# A nanobody at the helix and strand of an HMA domain

The target was an HMA domain-containing protein from an unclassified Sulfurovum: MIQKTVNKTAQGVDIHFTGSVDKTKIFTMVENCSHGKCDCMKEDTKRKIKEMHVEDLGDGEIKIVLTGDIEKQEINEAIQRSKVL

The starting binder was this nanobody: QVQLQESGGGLVQAGGSLRLSCAASGNTLDILVEGWYRQAPGKERELVASIGFSGGTDYADSVKGRFTISRDNAKNTVYLQMNSLKPEDTAVYYCAAAVRFPMGVPPDAEEQYQYWGQGTQVTVSS

Structure prediction before any mutation:
Amino acid sequence: MIQKTVNKTAQGVDIHFTGSVDKTKIFTMVENCSHGKCDCMKEDTKRKIKEMHVEDLGDGEIKIVLTGDIEKQEINEAIQRSKVL
Amino acid sequence: QVQLQESGGGLVQAGGSLRLSCAASGNTLDILVEGWYRQAPGKERELVASIGFSGGTDYADSVKGRFTISRDNAKNTVYLQMNSLKPEDTAVYYCAAAVRFPMGVPPDAEEQYQYWGQGTQVTVSS
């Protein structure tokens, strides 16, 4: 089971994944999204993201870090729409 | 922090081959994309090839079919196999790594890469 927690940060939002996380899927999604190929986020949300990165925390924990003027709720909604995550 | 070290450059005759290596050390688990850039004297630095975490590759038009980028994850090393070398391939070749993606930046833009090696000279004689 993959658990997902979205947190507001000083610089934006992060998404914390635990459980049976597929690192390749997460890295591929981040790469595609940075090139405008995200299908789960609204265009307004994408426009507010300045940068993305992934932190591998070890032991099946991975964090996606989003920098920008974005809110926790719009990222939670994007995750709910995502069929990949 | 990521440190990158290039090797494998040198002098080669036109039509020859070289294999460049880029060894990465430090916090390498977060690397999203690795690439090779080159800069000829008096010219702007340009992307030659890139390889993403999933293995997807991209090449400059001038090198397609002659150069191949590959990665050995066990050694944290990226390779650039350069075949059918031409004098216009003469340049300093730089390895680069991206650990974060600025949004809206083209994939071949230098701003995408946060870590750079020192460069290795490739000289192709006619």

The site had two adjoining parts. A helical stretch of the target ran from Lys23 to His35, with Phe27 and Glu31 along it, and beside it lay a strand from Lys50 to Asp56. Residues are numbered sequentially along each chain, without an antibody numbering scheme.

At the start, the nanobody's CDR3 spanned both parts. Its Phe101 rested against the target's Val30, Glu31 and Ser34, while the backbones of Phe101 and Met103 hydrogen-bonded to those of target Met52 and Lys50, respectively. Binder Arg100 formed a salt bridge with target Glu51. Leu32 in CDR1 and Phe53 in CDR2 both met target Phe27.

Every structure and outcome here was computed, and no affinity was measured. Each variant was compared with the baseline, meaning the best design up to that point.

## CDR3 and CDR2 along the helix and strand

The first variant combined Gly104Lys and Pro107Arg in CDR3, and its predicted binding was about the same as the starting design's. Binder Gly104 had only grazed target Ser34, and the lysine only grazed target Arg47. Arginine at 107 lay against target His35, as proline had. Neither new positive charge found an acidic partner, and the baseline stayed.

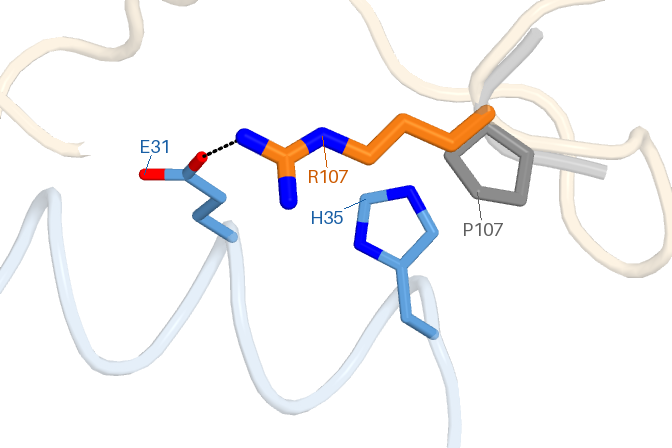
Pro107Arg is shown near target Glu31 and His35, with the old side chain in gray, the new one in orange and target residues in blue. The close-ups each come from a single predicted structure, whose polar contacts are dashed; the discussion ignores those that don't recur across predictions.

Gly56Arg, in CDR2, was predicted to bind better. The glycine had made no lasting contact, whereas the arginine reached target Glu31 and formed a salt bridge. It also came near target Lys37, a like charge, but the pairing with the acid apparently outweighed any repulsion. Arg56 was carried forward.

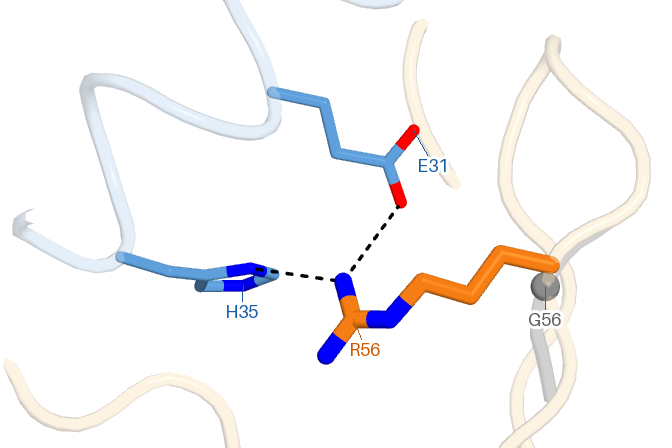
Gly56Arg is shown with target Glu31 and His35.

Arg100Phe together with Met103Asp produced a large predicted loss. In the baseline, binder Arg100 lay along target Glu51 and His53 and paired with the glutamate's charge. Binder Met103 nestled against target Ile49, Lys50 and Met52. The variant could not be placed reliably on the target, so its contacts were unknown. Removing a salt bridge and putting a carboxylate on a largely greasy patch could each be costly, but their effects were not separated. Neither was kept.

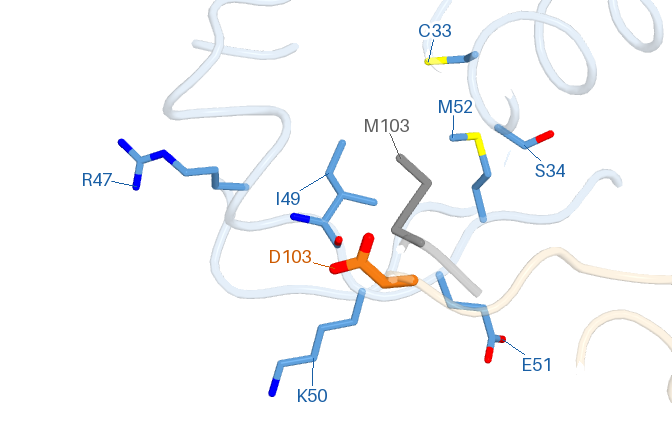
Met103Asp is shown on the earlier design's pose, near target Ile49, Lys50, Glu51 and Met52.

Gly52Tyr, back in CDR2, brought a large predicted gain. Where glycine had scarcely reached target Glu31, the tyrosine lay against both Glu31 and His35. Binder Ser54 also acquired a hydrogen bond to that glutamate. The ring probably filled empty space beside the helix, and tyrosine suits such a partly polar surface because it offers both a broad face and a hydroxyl. The baseline now held Tyr52 and Arg56.

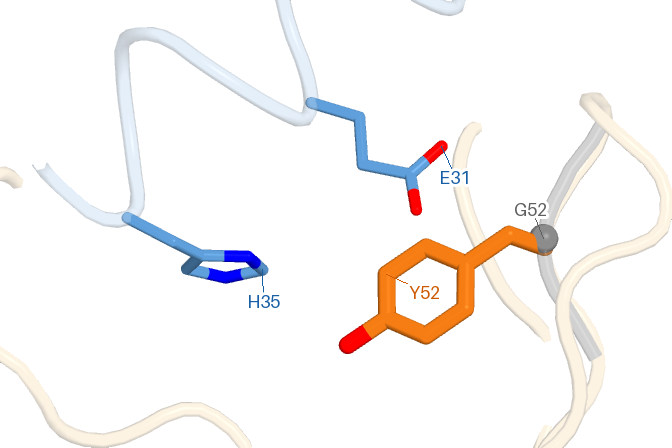
Gly52Tyr is shown with target Glu31 and His35.

With Gln112Ser in CDR3, predicted binding was essentially unchanged. The glutamine had just brushed target His35, and the shorter serine made no stable contact. Elsewhere, binder Arg56 settled against target His35 and binder Met103 against target Glu51, without a net benefit. Position 112 seemed peripheral, and the glutamine stayed.

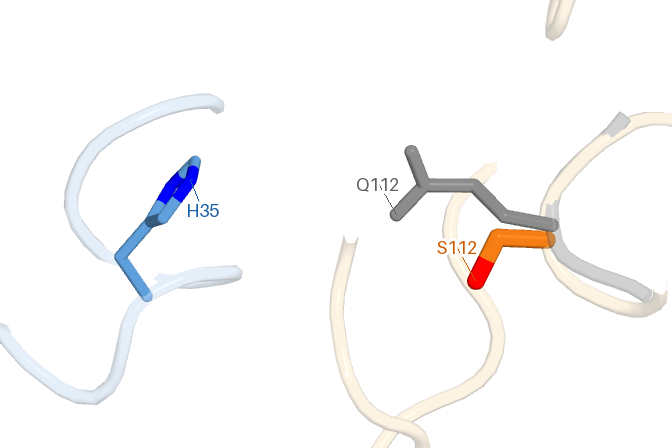
Gln112Ser is shown with target His35.

## The strand's end and the face of the helix

Asp30Asn, in CDR1, left the prediction about level. The aspartate had touched target Glu55 and hydrogen-bonded to the backbone of target Asp56. Asparagine gave up the first contact and preserved the second, which suggested that the hydrogen bond did not need a negative charge. Asp30 remained.

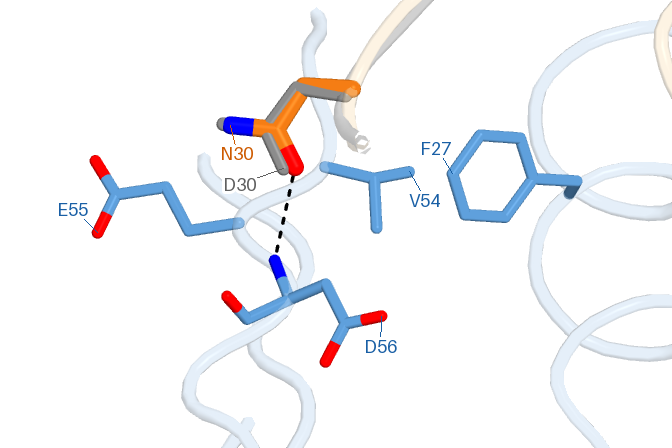
Asp30Asn is shown with target Phe27, Val54, Glu55 and Asp56.

Ser54Val, in CDR2, was a poorer predicted binder. Serine had hydrogen-bonded to target Glu31, while valine, with no hydroxyl, leaned on target Phe27 and Thr28. Binder Asp30 also lost touch with target Glu55, and binder Phe53 with target Thr24. The new nonpolar contact apparently did not repay the lost hydrogen bond and the disturbance nearby, so serine stayed.

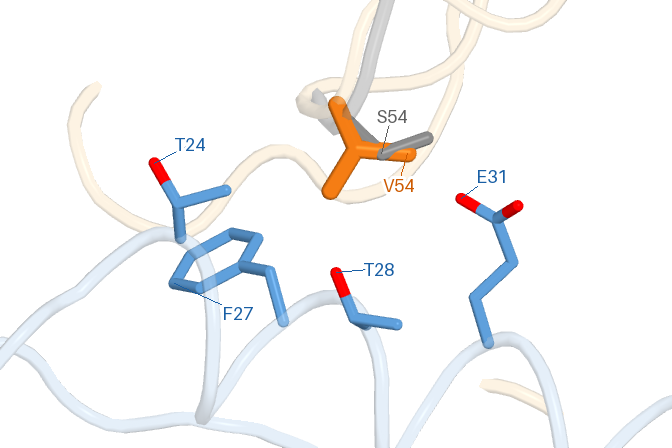
Ser54Val is shown with target Thr24, Phe27, Thr28 and Glu31.

The pair Asp30Glu and Ser54Pro was predicted to bind worse. Glutamate at 30 reproduced the aspartate's contacts with target Glu55 and Asp56. Proline at 54 touched target Thr24 but made no hydrogen bond to target Glu31, and binder Met103 picked up target Cys33. Given the valine result, position 54 was the likelier cause, although neither replacement was tested alone. Both were dropped.

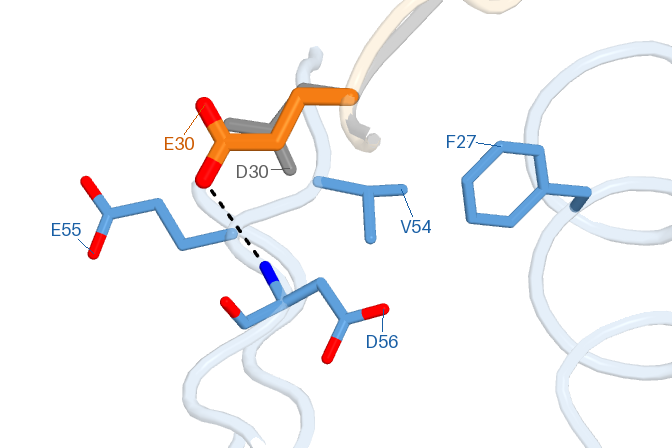
Asp30Glu is shown with target Phe27, Val54, Glu55 and Asp56.

Phe53Tyr in CDR2, combined with Pro102Leu in CDR3, gave a better predicted binder. The tyrosine kept phenylalanine's contacts with target Lys23, Thr24 and Phe27 and added a hydrogen bond to target Glu31, made through the binder's backbone rather than the new hydroxyl. Proline at 102 had only skimmed target Lys50 and Glu51, whereas leucine sat against Glu51.

Binder Arg56 also came to rest on target His35, while binder Arg100 lost its salt bridge with target Glu51. A closer fit to the helix, the strand or both may have made up for that, but the credit could not be divided. Both replacements entered the baseline.

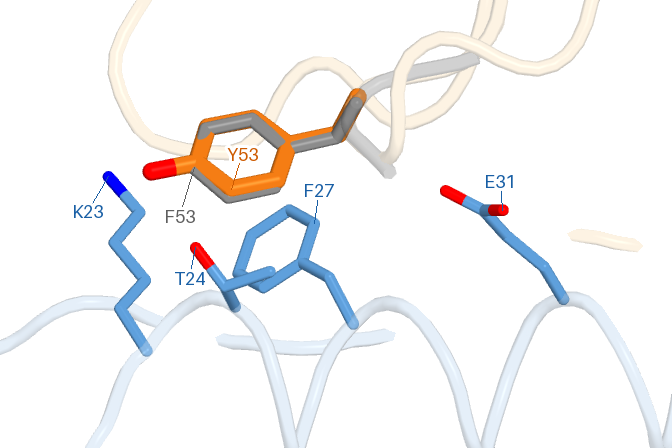
Phe53Tyr is shown with target Lys23, Thr24, Phe27 and Glu31.

## CDR1 and the far side of CDR3

Asp30Pro made no appreciable difference to predicted binding, although many contacts shifted. Proline left target Glu55 and the hydrogen bond to Asp56, and lay against target Phe27 and Val54. Binder Leu29 and Leu32 gained target His53 and Val54, respectively, and binder Arg100 recovered its salt bridge. In exchange, binder Leu29 lost its backbone hydrogen bond to target Lys23, and binder Tyr53 lost target Lys23 and Thr24. Contact gained along the strand seemed to balance contact lost on the helix, and the baseline stood.

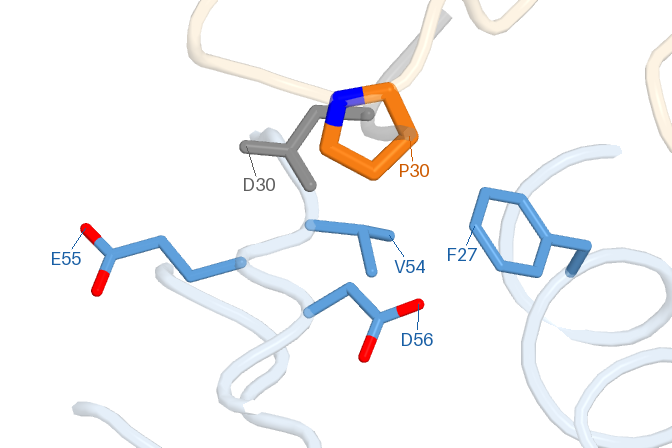
Asp30Pro is shown with target Phe27, Val54, Glu55 and Asp56.

Pro107Leu, in CDR3, was predicted to bind about as well as the baseline. Leucine kept proline's contact with target His35 and extended to Ser34. This edge of the site appeared to accept different side chains without rewarding extra bulk, so proline stayed.

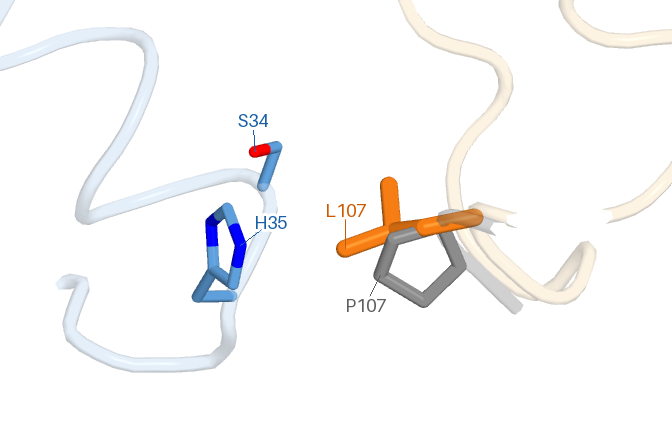
Pro107Leu is shown with target Ser34 and His35.

Thr28Val with Asp30Pro yielded neither a predicted gain nor a loss. Binder position 28 had no persistent target contact as threonine or valine. Proline at 30 again traded target Glu55 and Asp56 for Phe27, with the same shifts in other binder residues as before. The valine seemed to add nothing, and neither was adopted.

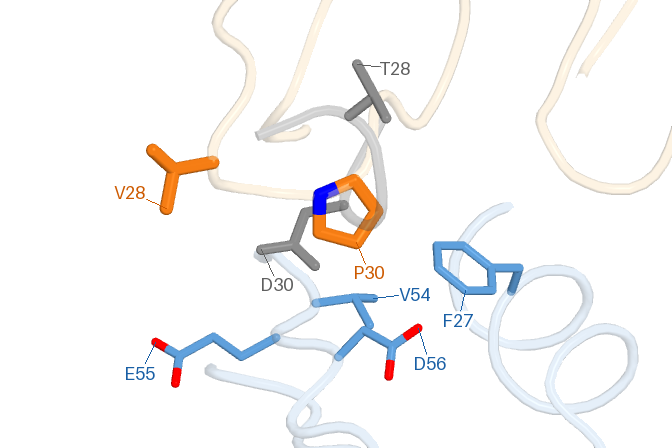
Asp30Pro and Thr28Val are shown with target Phe27, Val54, Glu55 and Asp56.

## Around target Glu31 and Ile49

Ser54Arg led to a predicted loss. In this baseline, serine hydrogen-bonded to target Glu31 through both its backbone and its side chain. Arginine replaced that arrangement with a salt bridge to the same glutamate and contact with target Thr28. Together with the valine and proline variants, this suggested that the position needed a small residue with close hydrogen bonds, for which a long, flexible charged side chain was no substitute. Ser54 stayed.

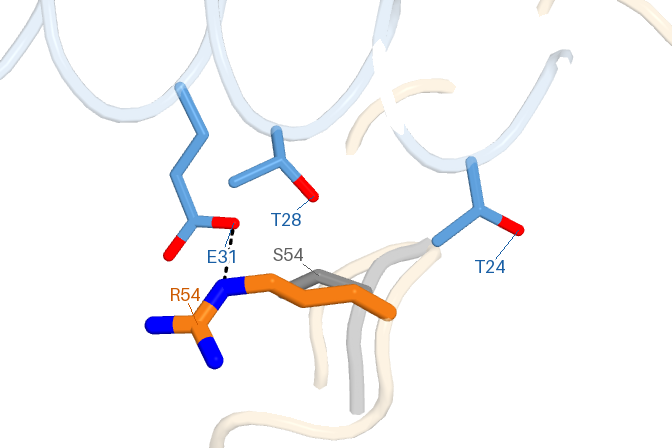
Ser54Arg is shown with target Thr24, Thr28 and Glu31.

Tyr53Arg was a comparable predicted binder to the baseline. Arginine kept the contact with target Phe27 and the backbone hydrogen bond to Glu31, gave up Lys23 and Thr24, and formed a salt bridge with target Asp56. In CDR1, binder Leu29 and Asp30 lost their hydrogen bonds, and Asp30 no longer touched target Glu55. Meanwhile, binder Leu32 gained target Val54, Phe101 gained target Met52, and Arg100 regained its salt bridge. These exchanges apparently cancelled, and tyrosine was retained.

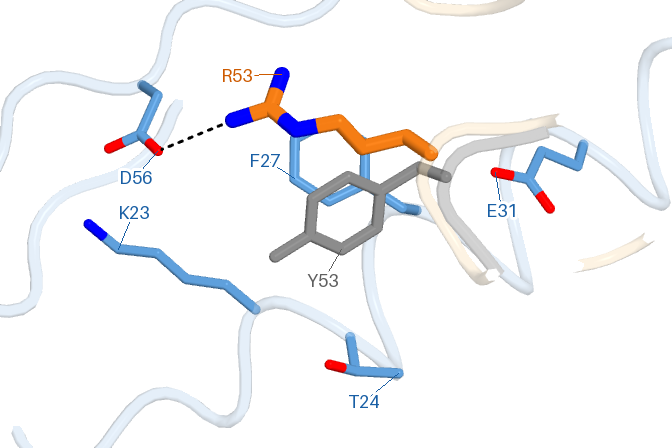
Tyr53Arg is shown with target Lys23, Thr24, Phe27, Glu31 and Asp56.

Met103Gln, in CDR3, was predicted to bind worse. Glutamine preserved the backbone hydrogen bond to target Lys50 and still touched Ile49, Lys50 and Met52, but lost methionine's contacts with target Ser34 and Glu51. Binder Arg100's salt bridge returned, yet did not offset the change. A polar amide probably suited the patch around target Ile49 and Met52 less well than a nonpolar thioether, a reading consistent with the earlier variant containing Met103Asp. Methionine stayed.

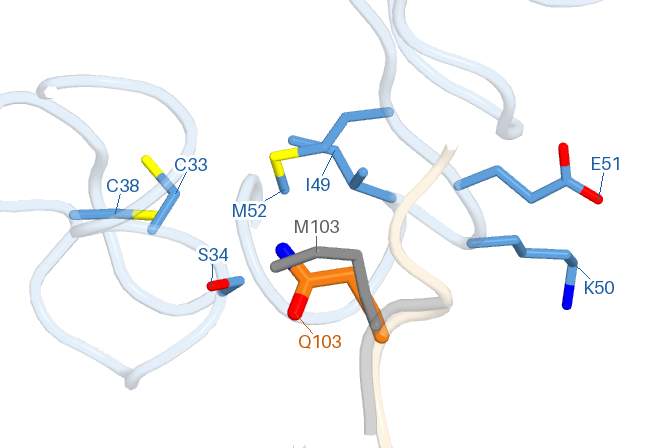
Met103Gln is shown among target residues including Ser34, Ile49, Lys50, Glu51 and Met52.

## The rim of the interface

For Arg56His, the prediction hardly moved. By now, binder Arg56 lay against target His35 and hydrogen-bonded to it, with no salt bridge to target Glu31. Histidine lost those contacts and only brushed the glutamate. The contacts did not explain why this cost so little, though position 56 may have mattered less once binder Tyr52 covered the same patch. Arginine remained.

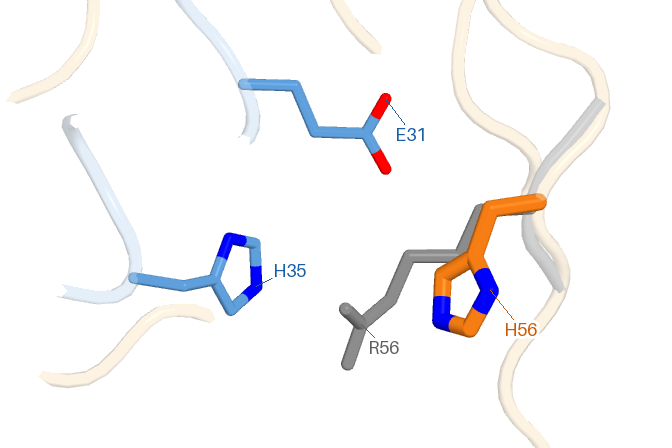
Arg56His is shown with target Glu31 and His35.

Ile31Val, in CDR1, was neutral for predicted binding. Both side chains made only glancing contact with target Phe27, so shortening the residue removed little from the interface. Binder Met103 gained target Cys33 to no evident effect, and the isoleucine was kept.

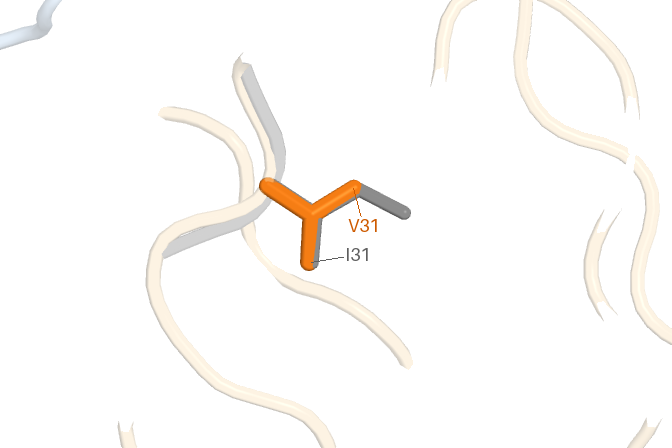
Ile31Val is shown with no target residue near enough to be drawn.

Asp30Pro with Val105Thr came out roughly even with the baseline in predicted binding. Proline again left target Glu55 and Asp56 for Phe27 and Val54, with the same gains on the strand and losses on the helix. Binder position 105, in CDR3, held no lasting contact as either residue, so the added hydroxyl had no target partner. Neither replacement was carried forward.

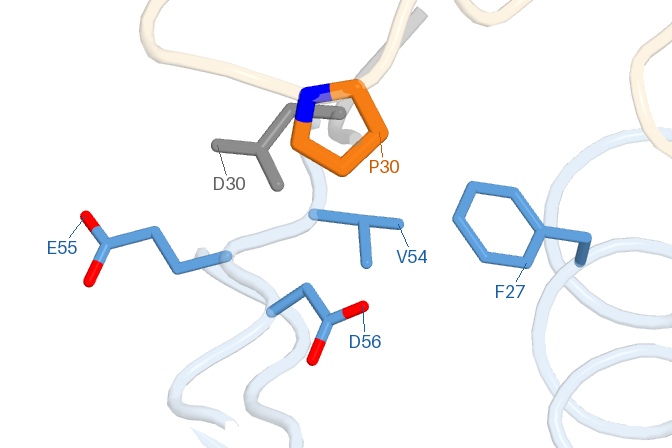
Asp30Pro is shown with target Phe27, Val54, Glu55 and Asp56.

## The whole interface

The best design overall carried Gly52Tyr, Phe53Tyr, Gly56Arg and Pro102Leu: QVQLQESGGGLVQAGGSLRLSCAASGNTLDILVEGWYRQAPGKERELVASIYYSGRTDYADSVKGRFTISRDNAKNTVYLQMNSLKPEDTAVYYCAAAVRFLMGVPPDAEEQYQYWGQGTQVTVSS

It was predicted to bind far better than the starting nanobody, and its interface was modelled with confidence. In that model, binder Tyr52 also hydrogen-bonded to target His35.

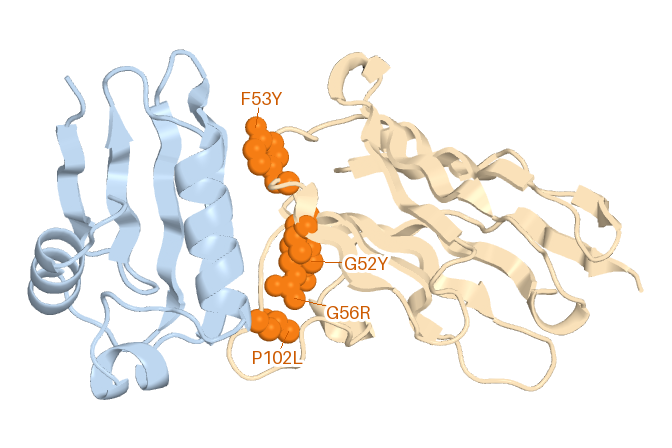
The final complex is shown with the target in pale blue, the binder in pale orange and the side chains that differ from the start as orange spheres.

On the helix, the predictions favored a CDR2 fitted closely around target Glu31 and His35. That meant a large aromatic, tyrosine, at binder position 52 and a small hydrogen-bonding serine at 54. Arginine at 56 was preferred to glycine, though histidine later served as well. Position 53 took tyrosine or arginine against target Phe27, and the tyrosine's predicted gain came jointly with Leu102.

On the strand, the predictions favored keeping the CDR3 segment from 100 to 103, with its backbone hydrogen bonds to target Lys50 and Met52 and the nonpolar Met103 beside target Ile49. Binder Phe101 bridged helix and strand, but was never varied. The replacements tried at binder positions 28, 30, 31, 104, 105, 107 and 112 offered no predicted gain.

The predictions argued against valine, arginine and probably proline at binder position 54, against a polar side chain at 103, and most strongly against Arg100Phe combined with Met103Asp. A new salt bridge was not enough in itself: this target appeared to reward filling the space beside its helix while preserving the close hydrogen bonds and nonpolar contacts around it.